# Substitutions in a minibinder against a putative nickel-responsive regulator

The target is a putative nickel-responsive regulator from Hyphomicrobiales.

Target sequence: MQRITMTLDGELMDELDRFIAARGYQNRSEAMRDLVRAGLQREREDASAAPAAEAPTCMAALVYVYDHHIRELSKRLAHTHHDHHDLSVATLHVHLDHDSCMEVAVLRGDTAAVRHLSEHVIAERGVRHGRLVTIPVDLRSEQHAHGEHSHHHQHAYVKEAG

Starting binder sequence: DRKHLTITVDIKKNDDGTADLKIRMDDGDDDEEVDMVVPLDEALSEEKIKNIVKNILKDLLKQ

The predicted pose of the binder on its target:
């Protein structure tokens, strides 16, 4: 048996009581039962979406800011992207001010490789506000008889866990 | 107001992959008790339950 105790002071207690009244609950027990049930259901849905907690393949956006006048930083970033060109899909460069650029690199591939590249870029001295967003996908090689005519192409099918 | 609400959550694991939750709410004048049976997954720990209750309070306070 495990026990957890918490105390709500007057401000939080008043807010709980207002919630009870606004929602038409008869008492705190009824309200608490519903709130706990909803919270557990949300947790179960999150866990169910995460049994493959990290999909083996992703699409991703890596966003960061850097000073484009720093010649050595620009060269190191370019070499890093060149060395991982099989992960790169597209890059957007935005000049923010006279000294700074924001870059959005769209990546695709093995999720571990994408994270490794992203960690390397974010760790570069002079890179600021680095953030990686991943979208789990299934990559499939398919051939289409429309507009493309000959080659197979990879398509990314988003996994609809959220 | 000087009243405080004390919330106590007791958790008893069962052999069938569920747990009994007993939630007591006591404000010094009245107490109320909720008994629930909930499924456990491997990650249902004291800290996970604390996070659930914290999220309830966060939603109430619009934080």
């Amino acid at each position: 048996m495990q026990r957890i105790t918490m105390t709500l002071d007057g401000e939080l207690m008043d807010e709980l009581d207002r919630f009870i009244a606004a929602r038409g609950y008869q008492n705190r027990s009824e309200a608490m039962r519903d709130l706990v049930r909803a919270g557990l259901q949300r947790e179960r849905e999150d866990a169910s979406a995460a049994p493959a907690a990290e999909a083996p393949t992703c699409m991703a956006a890596l966003v960061y800011v850097y000073d484009h006048h720093i010649r050595e930083l620009s060269k190191r970033l370019a070499h890093t992207h060149h060395d991982h060109h099989d992960l790169s899909v597209a890059t957007l460069h935005v000049h923010l001010d006279h000294d700074s650029c924001m870059e959005v690199a769209v990546l695709r591939g093995d999720t571990a490789a994408v994270r490794h590249l992203s960690e390397h870029v974010i760790a570069e001295r002079g890179v600021r506000h680095g953030r990686l967003v991943t979208i789990p996908v299934d990559l499939r090689s398919e051939q289409h008889a429309h507009g493309e005519h000959s080659h197979h192409h990879q398509h990314a099918y988003v996994k609809e866990a959220g | 107001d000087r009243k405080h609400l004390t919330i106590t959550v007791d958790i008893k694991k069962n052999d069938d992959g569920t747990a009994d939750l007993k939630i007591r709410m006591d404000d010094g004048d009245d107490d109320e008790e909720v008994d629930m049976v909930v499924p456990l997954d491997e990650a249902l720990s004291e800290e996970k339950i604390k996070n659930i209750v914290k999220n309830i309070l966060k939603d109430l306070l619009k934080q």

All structures and outcomes here are computed by structure prediction, and none is measured in an assay.

## T8Y/I52Y

With T8Y/I52Y in place, the binder is predicted to bind more loosely than the starting design, which remains the baseline. Originally, binder strand residue Thr8 touches target Arg3, and helix residue Ile52 rests against target Gly39 and Leu40. The variant has no reliable pose, so its contacts are unknown. Tyrosine may be too bulky at either site.

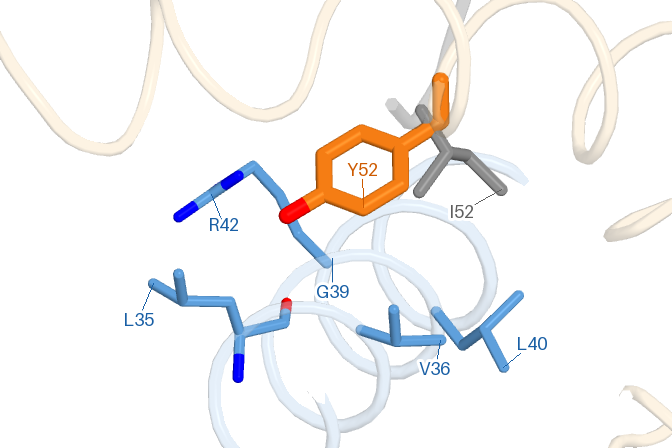
I52Y, overlaid on the earlier pose, near target Leu35, Val36, Gly39, Leu40 and Arg42, with the old side chain gray, the new one orange and target residues blue. Here and below, any dashes link polar atoms that lie close in one sampled model; the discussion ignores those that don't recur across predictions.

## L5M/I11L

L5M/I11L leaves predicted binding about as it is, and the baseline stands. In the binder's first strand, Met5 keeps leucine's backbone hydrogen bond to target Leu8 and its contacts with Leu8 and Met13, while also reaching Leu16 and Arg28. Binder Leu11 loses the backbone bond to target Gln2, so gains and losses may cancel.

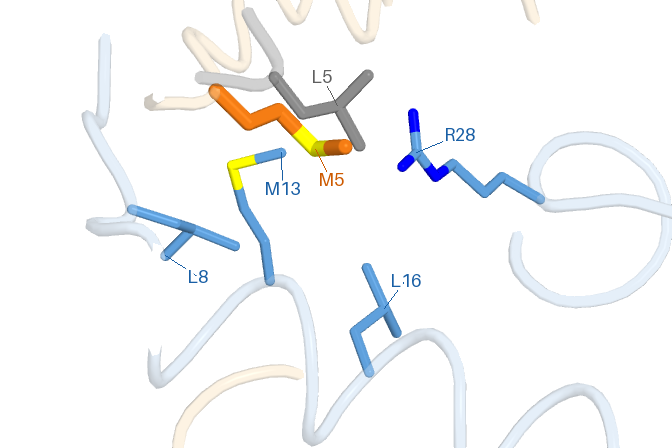
L5M beside target Leu8, Met13, Leu16 and Arg28.

## E32P/K50Y

For E32P/K50Y, predicted binding is diminished, so neither substitution is kept. Glu32, in the binder's third strand, hydrogen-bonds to the backbone of target Arg28 and Ser29 and to the Ser29 side chain. Proline lacks that carboxylate and retains only a backbone bond and packing with Ser29. On the binder's helix, Tyr50 adds target Met6 to lysine's contact with Ile4. The lost polar bonds are a plausible cost, though tyrosine could also contribute.

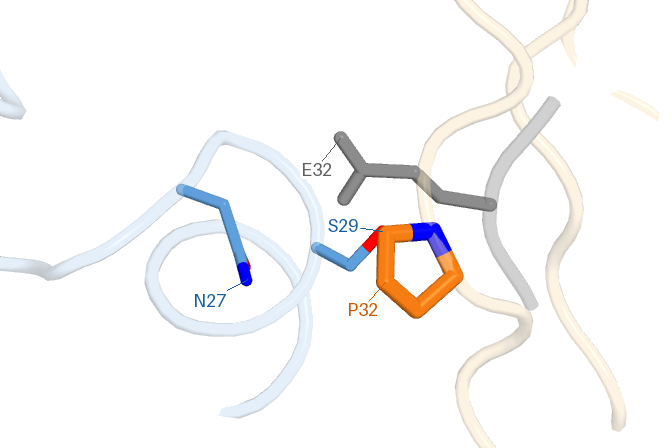
E32P near target Asn27 and Ser29, with the old binder overlaid on the new pose.

## L5A/I11L

L5A/I11L appears neutral for predicted binding, and the baseline is unchanged. Binder Ala5 gives up side-chain contact with target Leu8 but keeps the backbone bond and still touches Met13. Binder Leu11 holds its backbone bond to target Gln2. Strand pairing may matter more at position 5 than side-chain size.

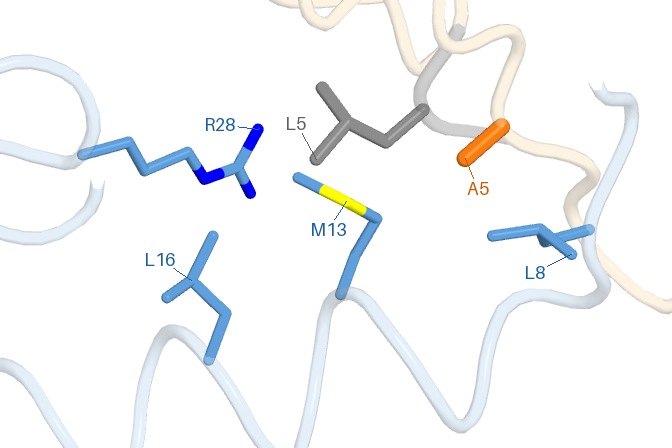
L5A beside target Leu8, Met13, Leu16 and Arg28.

## I52V/I56V

Between I52V/I56V and the baseline, the predicted advantage goes to the variant, which becomes the new baseline. Each substitution removes one carbon from the binder's helix. Val52 still meets target Gly39 and Leu40 and adds Glu43, while Val56 keeps Leu35 but loses Val36. Binder Ile49 now reaches target Leu40, and binder Lys58 bonds to the backbone of target Ile122. Smaller side chains may let the helices settle together, though neither valine can be credited alone.

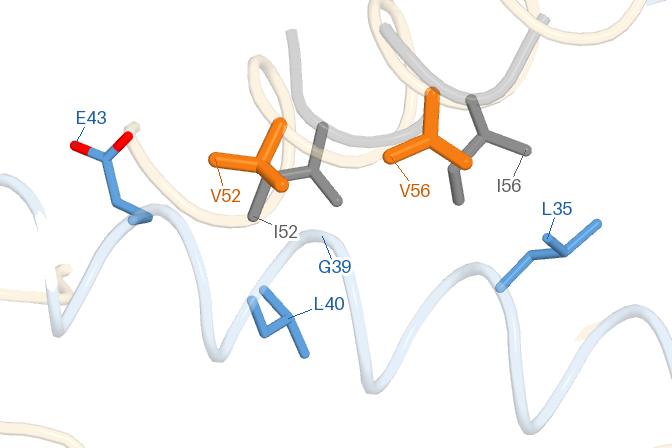
I52V/I56V against target Leu35, Gly39, Leu40 and Glu43, with the old binder overlaid on the new pose.

## D41E/L60R

When D41E/L60R is introduced, predicted binding is greatly weakened, and the variant is dropped. Binder helix residue Leu60 sits against target Leu16, Phe19 and Leu35. Arginine keeps only Phe19 and brings its positive charge close to target Arg23. In a binder loop, Glu41 loses aspartate's salt bridge to target Arg44, though neighboring Glu42 forms one as the pose shifts. Charge in a hydrophobic patch is a likely cause of the decline.

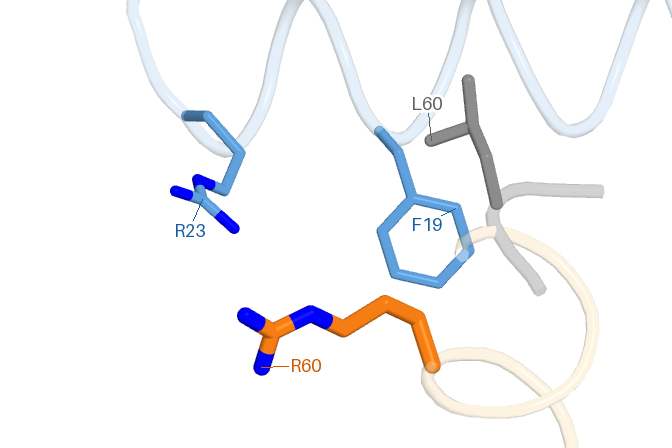
L60R near target Phe19 and Arg23, with the old binder overlaid on the new pose.

## L5M/I11L with Val52 and Val56

With L5M/I11L added to the valine-bearing baseline, the binder is predicted to bind more loosely, and the pair is again left out. Binder Leu5 already reaches target Arg28 here, so methionine adds no new partner, and Leu11 preserves its backbone bond. Elsewhere, binder Glu46, Val53 and Lys58 lose target Gln2, Ile4 and Ile122, respectively. The same pair was neutral earlier, so its effect seems to depend on the background.

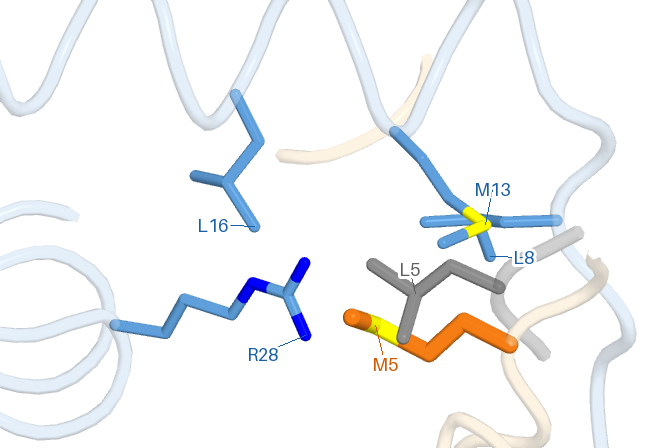
L5M in the valine-bearing binder, beside target Leu8, Met13, Leu16 and Arg28.

## P39A/N55G

P39A/N55G leaves predicted binding much the same and is not carried forward. Position 39, in the binder's third strand, bonds to target Arg44 through its backbone, which alanine does equally well. Binder helix residue Asn55 only grazes target Ile122 and Ala123, so glycine probably has little to lose.

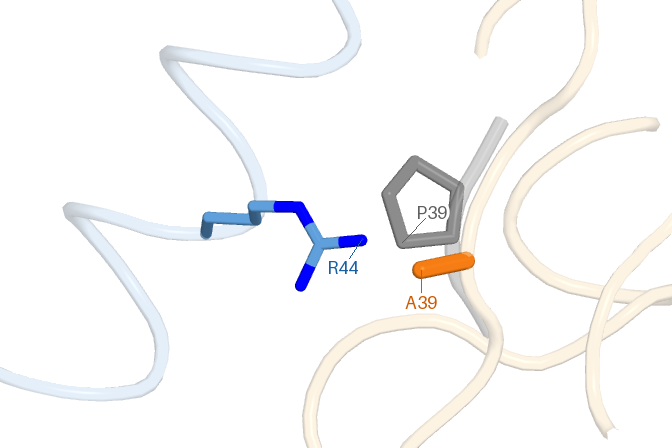
P39A beside target Arg44.

## K3R/E33I

For K3R/E33I, predicted binding is enhanced, and both substitutions join the baseline. Binder loop residue Lys3 touches only target Met13. Arginine keeps that contact, packs against Gly10, bonds to it backbone to backbone and forms a salt bridge with Asp14. Binder strand position 33 merely brushes target Ser29 as either residue. The contacts point to arginine's long, charged side chain, although it is not tested alone.

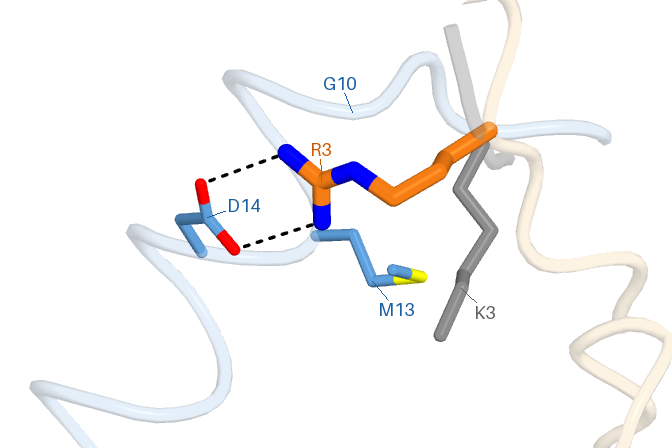
K3R with target Gly10, Met13 and Asp14.

## I7W/D35A

I7W/D35A appears to hurt predicted binding severely, so the baseline stays. In the binder's strands, Trp7 keeps the backbone bond to target Met6 and contact with Leu8, and adds Met32, while Ala35 keeps the backbone bond to target Arg33. These contacts do not explain the decline, though the large indole ring may crowd the interface.

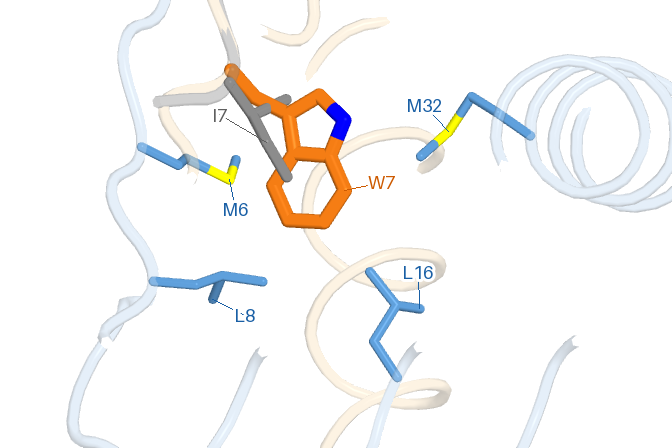
I7W among target Met6, Leu8, Leu16 and Met32, with the old binder overlaid on the new pose.

## H4K/L60G

Against H4K/L60G, the baseline holds a large predicted advantage and is retained. Binder strand residue Lys4 touches target Thr7 just as histidine does. Binder Gly60 loses target Leu16 and scarcely reaches Phe19 or Leu35, and glycine also tends to destabilize helices. Together with the arginine variant, this suggests that position 60 needs a substantial hydrophobic side chain.

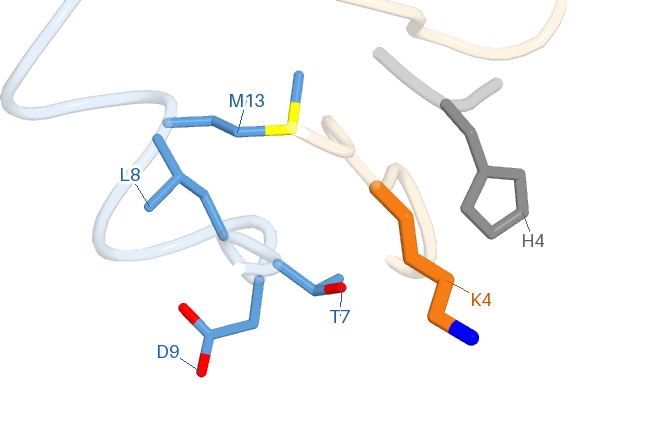
H4K near target Thr7, Leu8, Asp9 and Met13.

## L57V/K58M

When L57V/K58M is introduced, predicted binding is essentially unchanged, as is the baseline. On the binder's helix, Val57 keeps target Met6 but loses Met32, which binder Val34 now touches, perhaps in compensation. Position 58 makes no consistent target contact in either design.

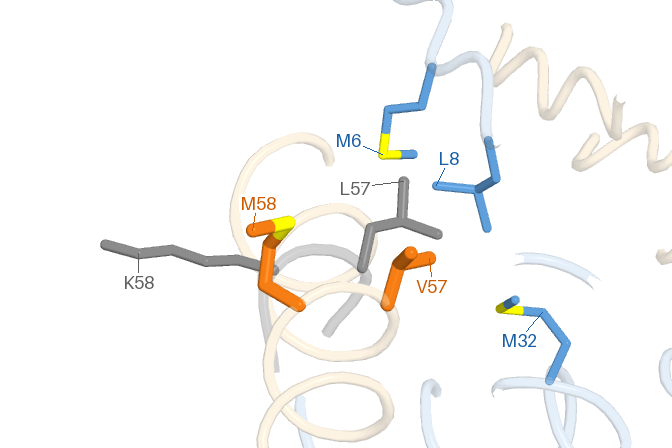
L57V/K58M with target Met6, Leu8 and Met32.

## I7V/I11L

Carrying I7V/I11L, the binder is predicted to bind more loosely, and the pair is set aside. Binder Val7 retains the backbone bond to target Met6 but no longer reaches Leu8. Binder Leu11 loses its bond to target Gln2, as it also did in a neutral variant. Since tryptophan fared poorly too, position 7 may need a side chain of about isoleucine's size.

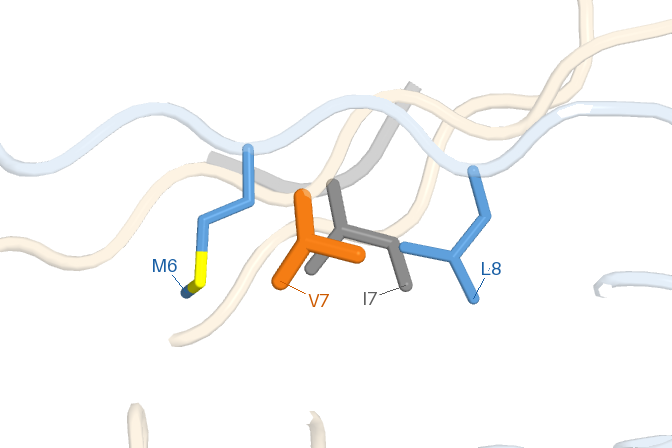
I7V beside target Met6 and Leu8.

## E46K/K54D

E46K/K54D sharply weakens predicted binding and is not kept. Both substitutions reverse a charge on the binder's helix. Lys46 adds target Ile4 to glutamate's contact with Gln2, whereas Asp54 loses lysine's contact with Ile4 and only skims Met6. Binder Val9 also loses target Ile4. Aspartate may be too short and polar for this surface, but either reversal could be responsible.

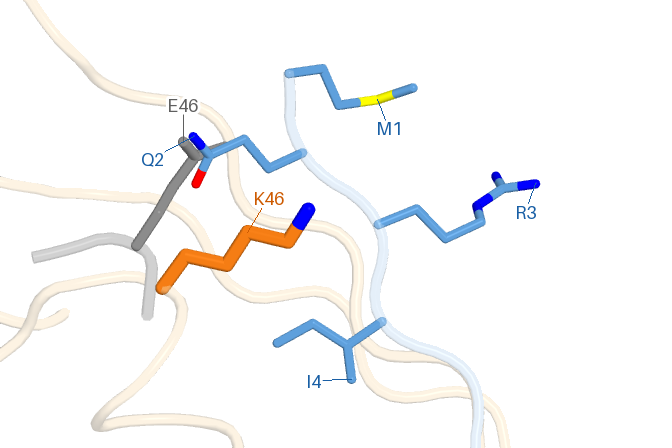
E46K near target Met1, Gln2, Arg3 and Ile4.

## I11L/E46M

For I11L/E46M, predicted binding is enhanced, making this variant the baseline. Binder Leu11 keeps the backbone bond to target Gln2, which Met46 touches less than glutamate does. Elsewhere, binder Ile7 gains packing with target Met6, Met25 with target Ser29, and Glu32 bonds to the backbone of target Arg28. The substituted residues' own contacts do not explain the gain, and I11L has also appeared in neutral and weaker variants.

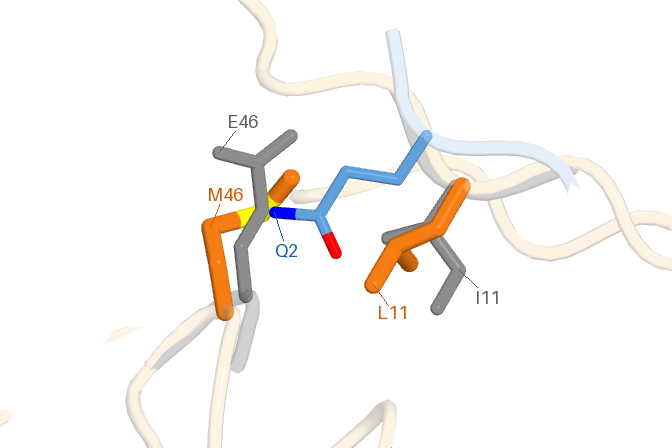
I11L/E46M near target Gln2, with the old binder overlaid on the new pose.

## K50M/L61A

K50M/L61A appears neutral for predicted binding, so the baseline remains. Binder Met50 lies against target Gln2 and Ile4, which lysine hardly reaches. Near the end of the binder's helix, Ala61 gives up most of leucine's contact with target Met6, Leu8 and Leu12. The two effects may offset each other.

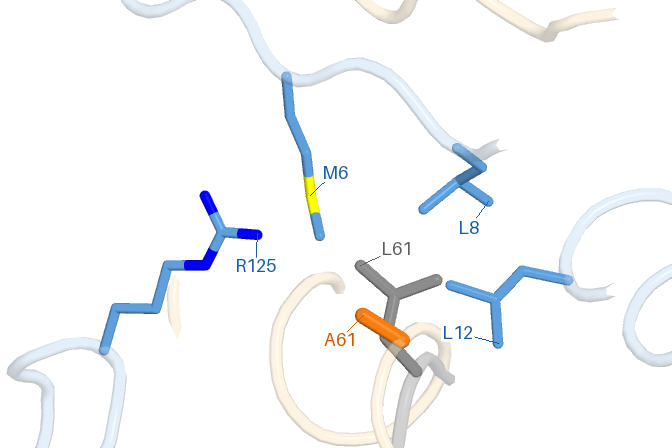
L61A near target Met6, Leu8, Leu12 and Arg125.

## The final design

The best design carries K3R/I11L/E33I/E46M/I52V/I56V. It is predicted to bind far better than the starting design, and its interface is modelled with confidence.

Final binder sequence: DRRHLTITVDLKKNDDGTADLKIRMDDGDDDEIVDMVVPLDEALSMEKIKNVVKNVLKDLLKQ

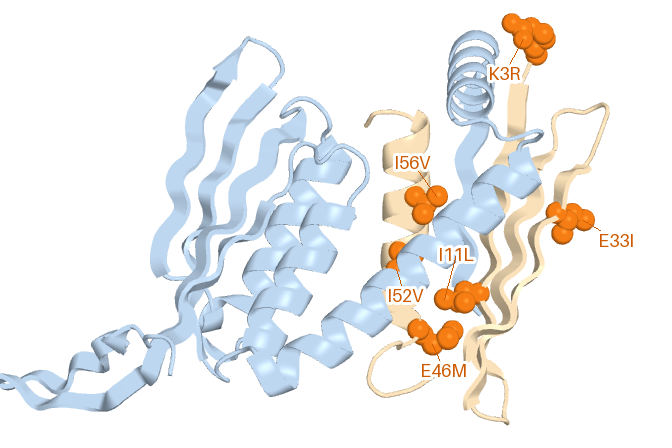
The final complex, with the target pale blue, the binder pale orange and side chains that differ from the start as orange spheres.

## What this target wants from a binder

The predictions favor a strand that pairs with the target's N-terminal strand: binder positions 3, 5, 7, 9 and 11 bond to the backbone of target Gly10, Leu8, Met6, Ile4 and Gln2. Position 5 tolerates different sizes, while position 7 does best as isoleucine. Arginine suits position 3, within reach of target Asp14.

On the binder's helix, the predictions favor valines at 52 and 56, facing target Leu35, Val36, Gly39 and Leu40, and leucine at 60, against target Leu16, Phe19, Met32 and Leu35. Smaller residues seem tolerated at 57 and 61. Binder Met25 and Val34 add hydrophobic contact with target Met32, and acidic Asp27, Glu32 and Asp41 complement target Arg28 and Arg44.

Because every substitution is tested with a partner, the cautions are inferences. The predictions argue most strongly against arginine or glycine at 60, tryptophan at 7, and the paired charge reversals at 46 and 54. Valine at 7, proline at 32, and tyrosine at 8, 50 or 52 also appear only in variants predicted to bind more weakly.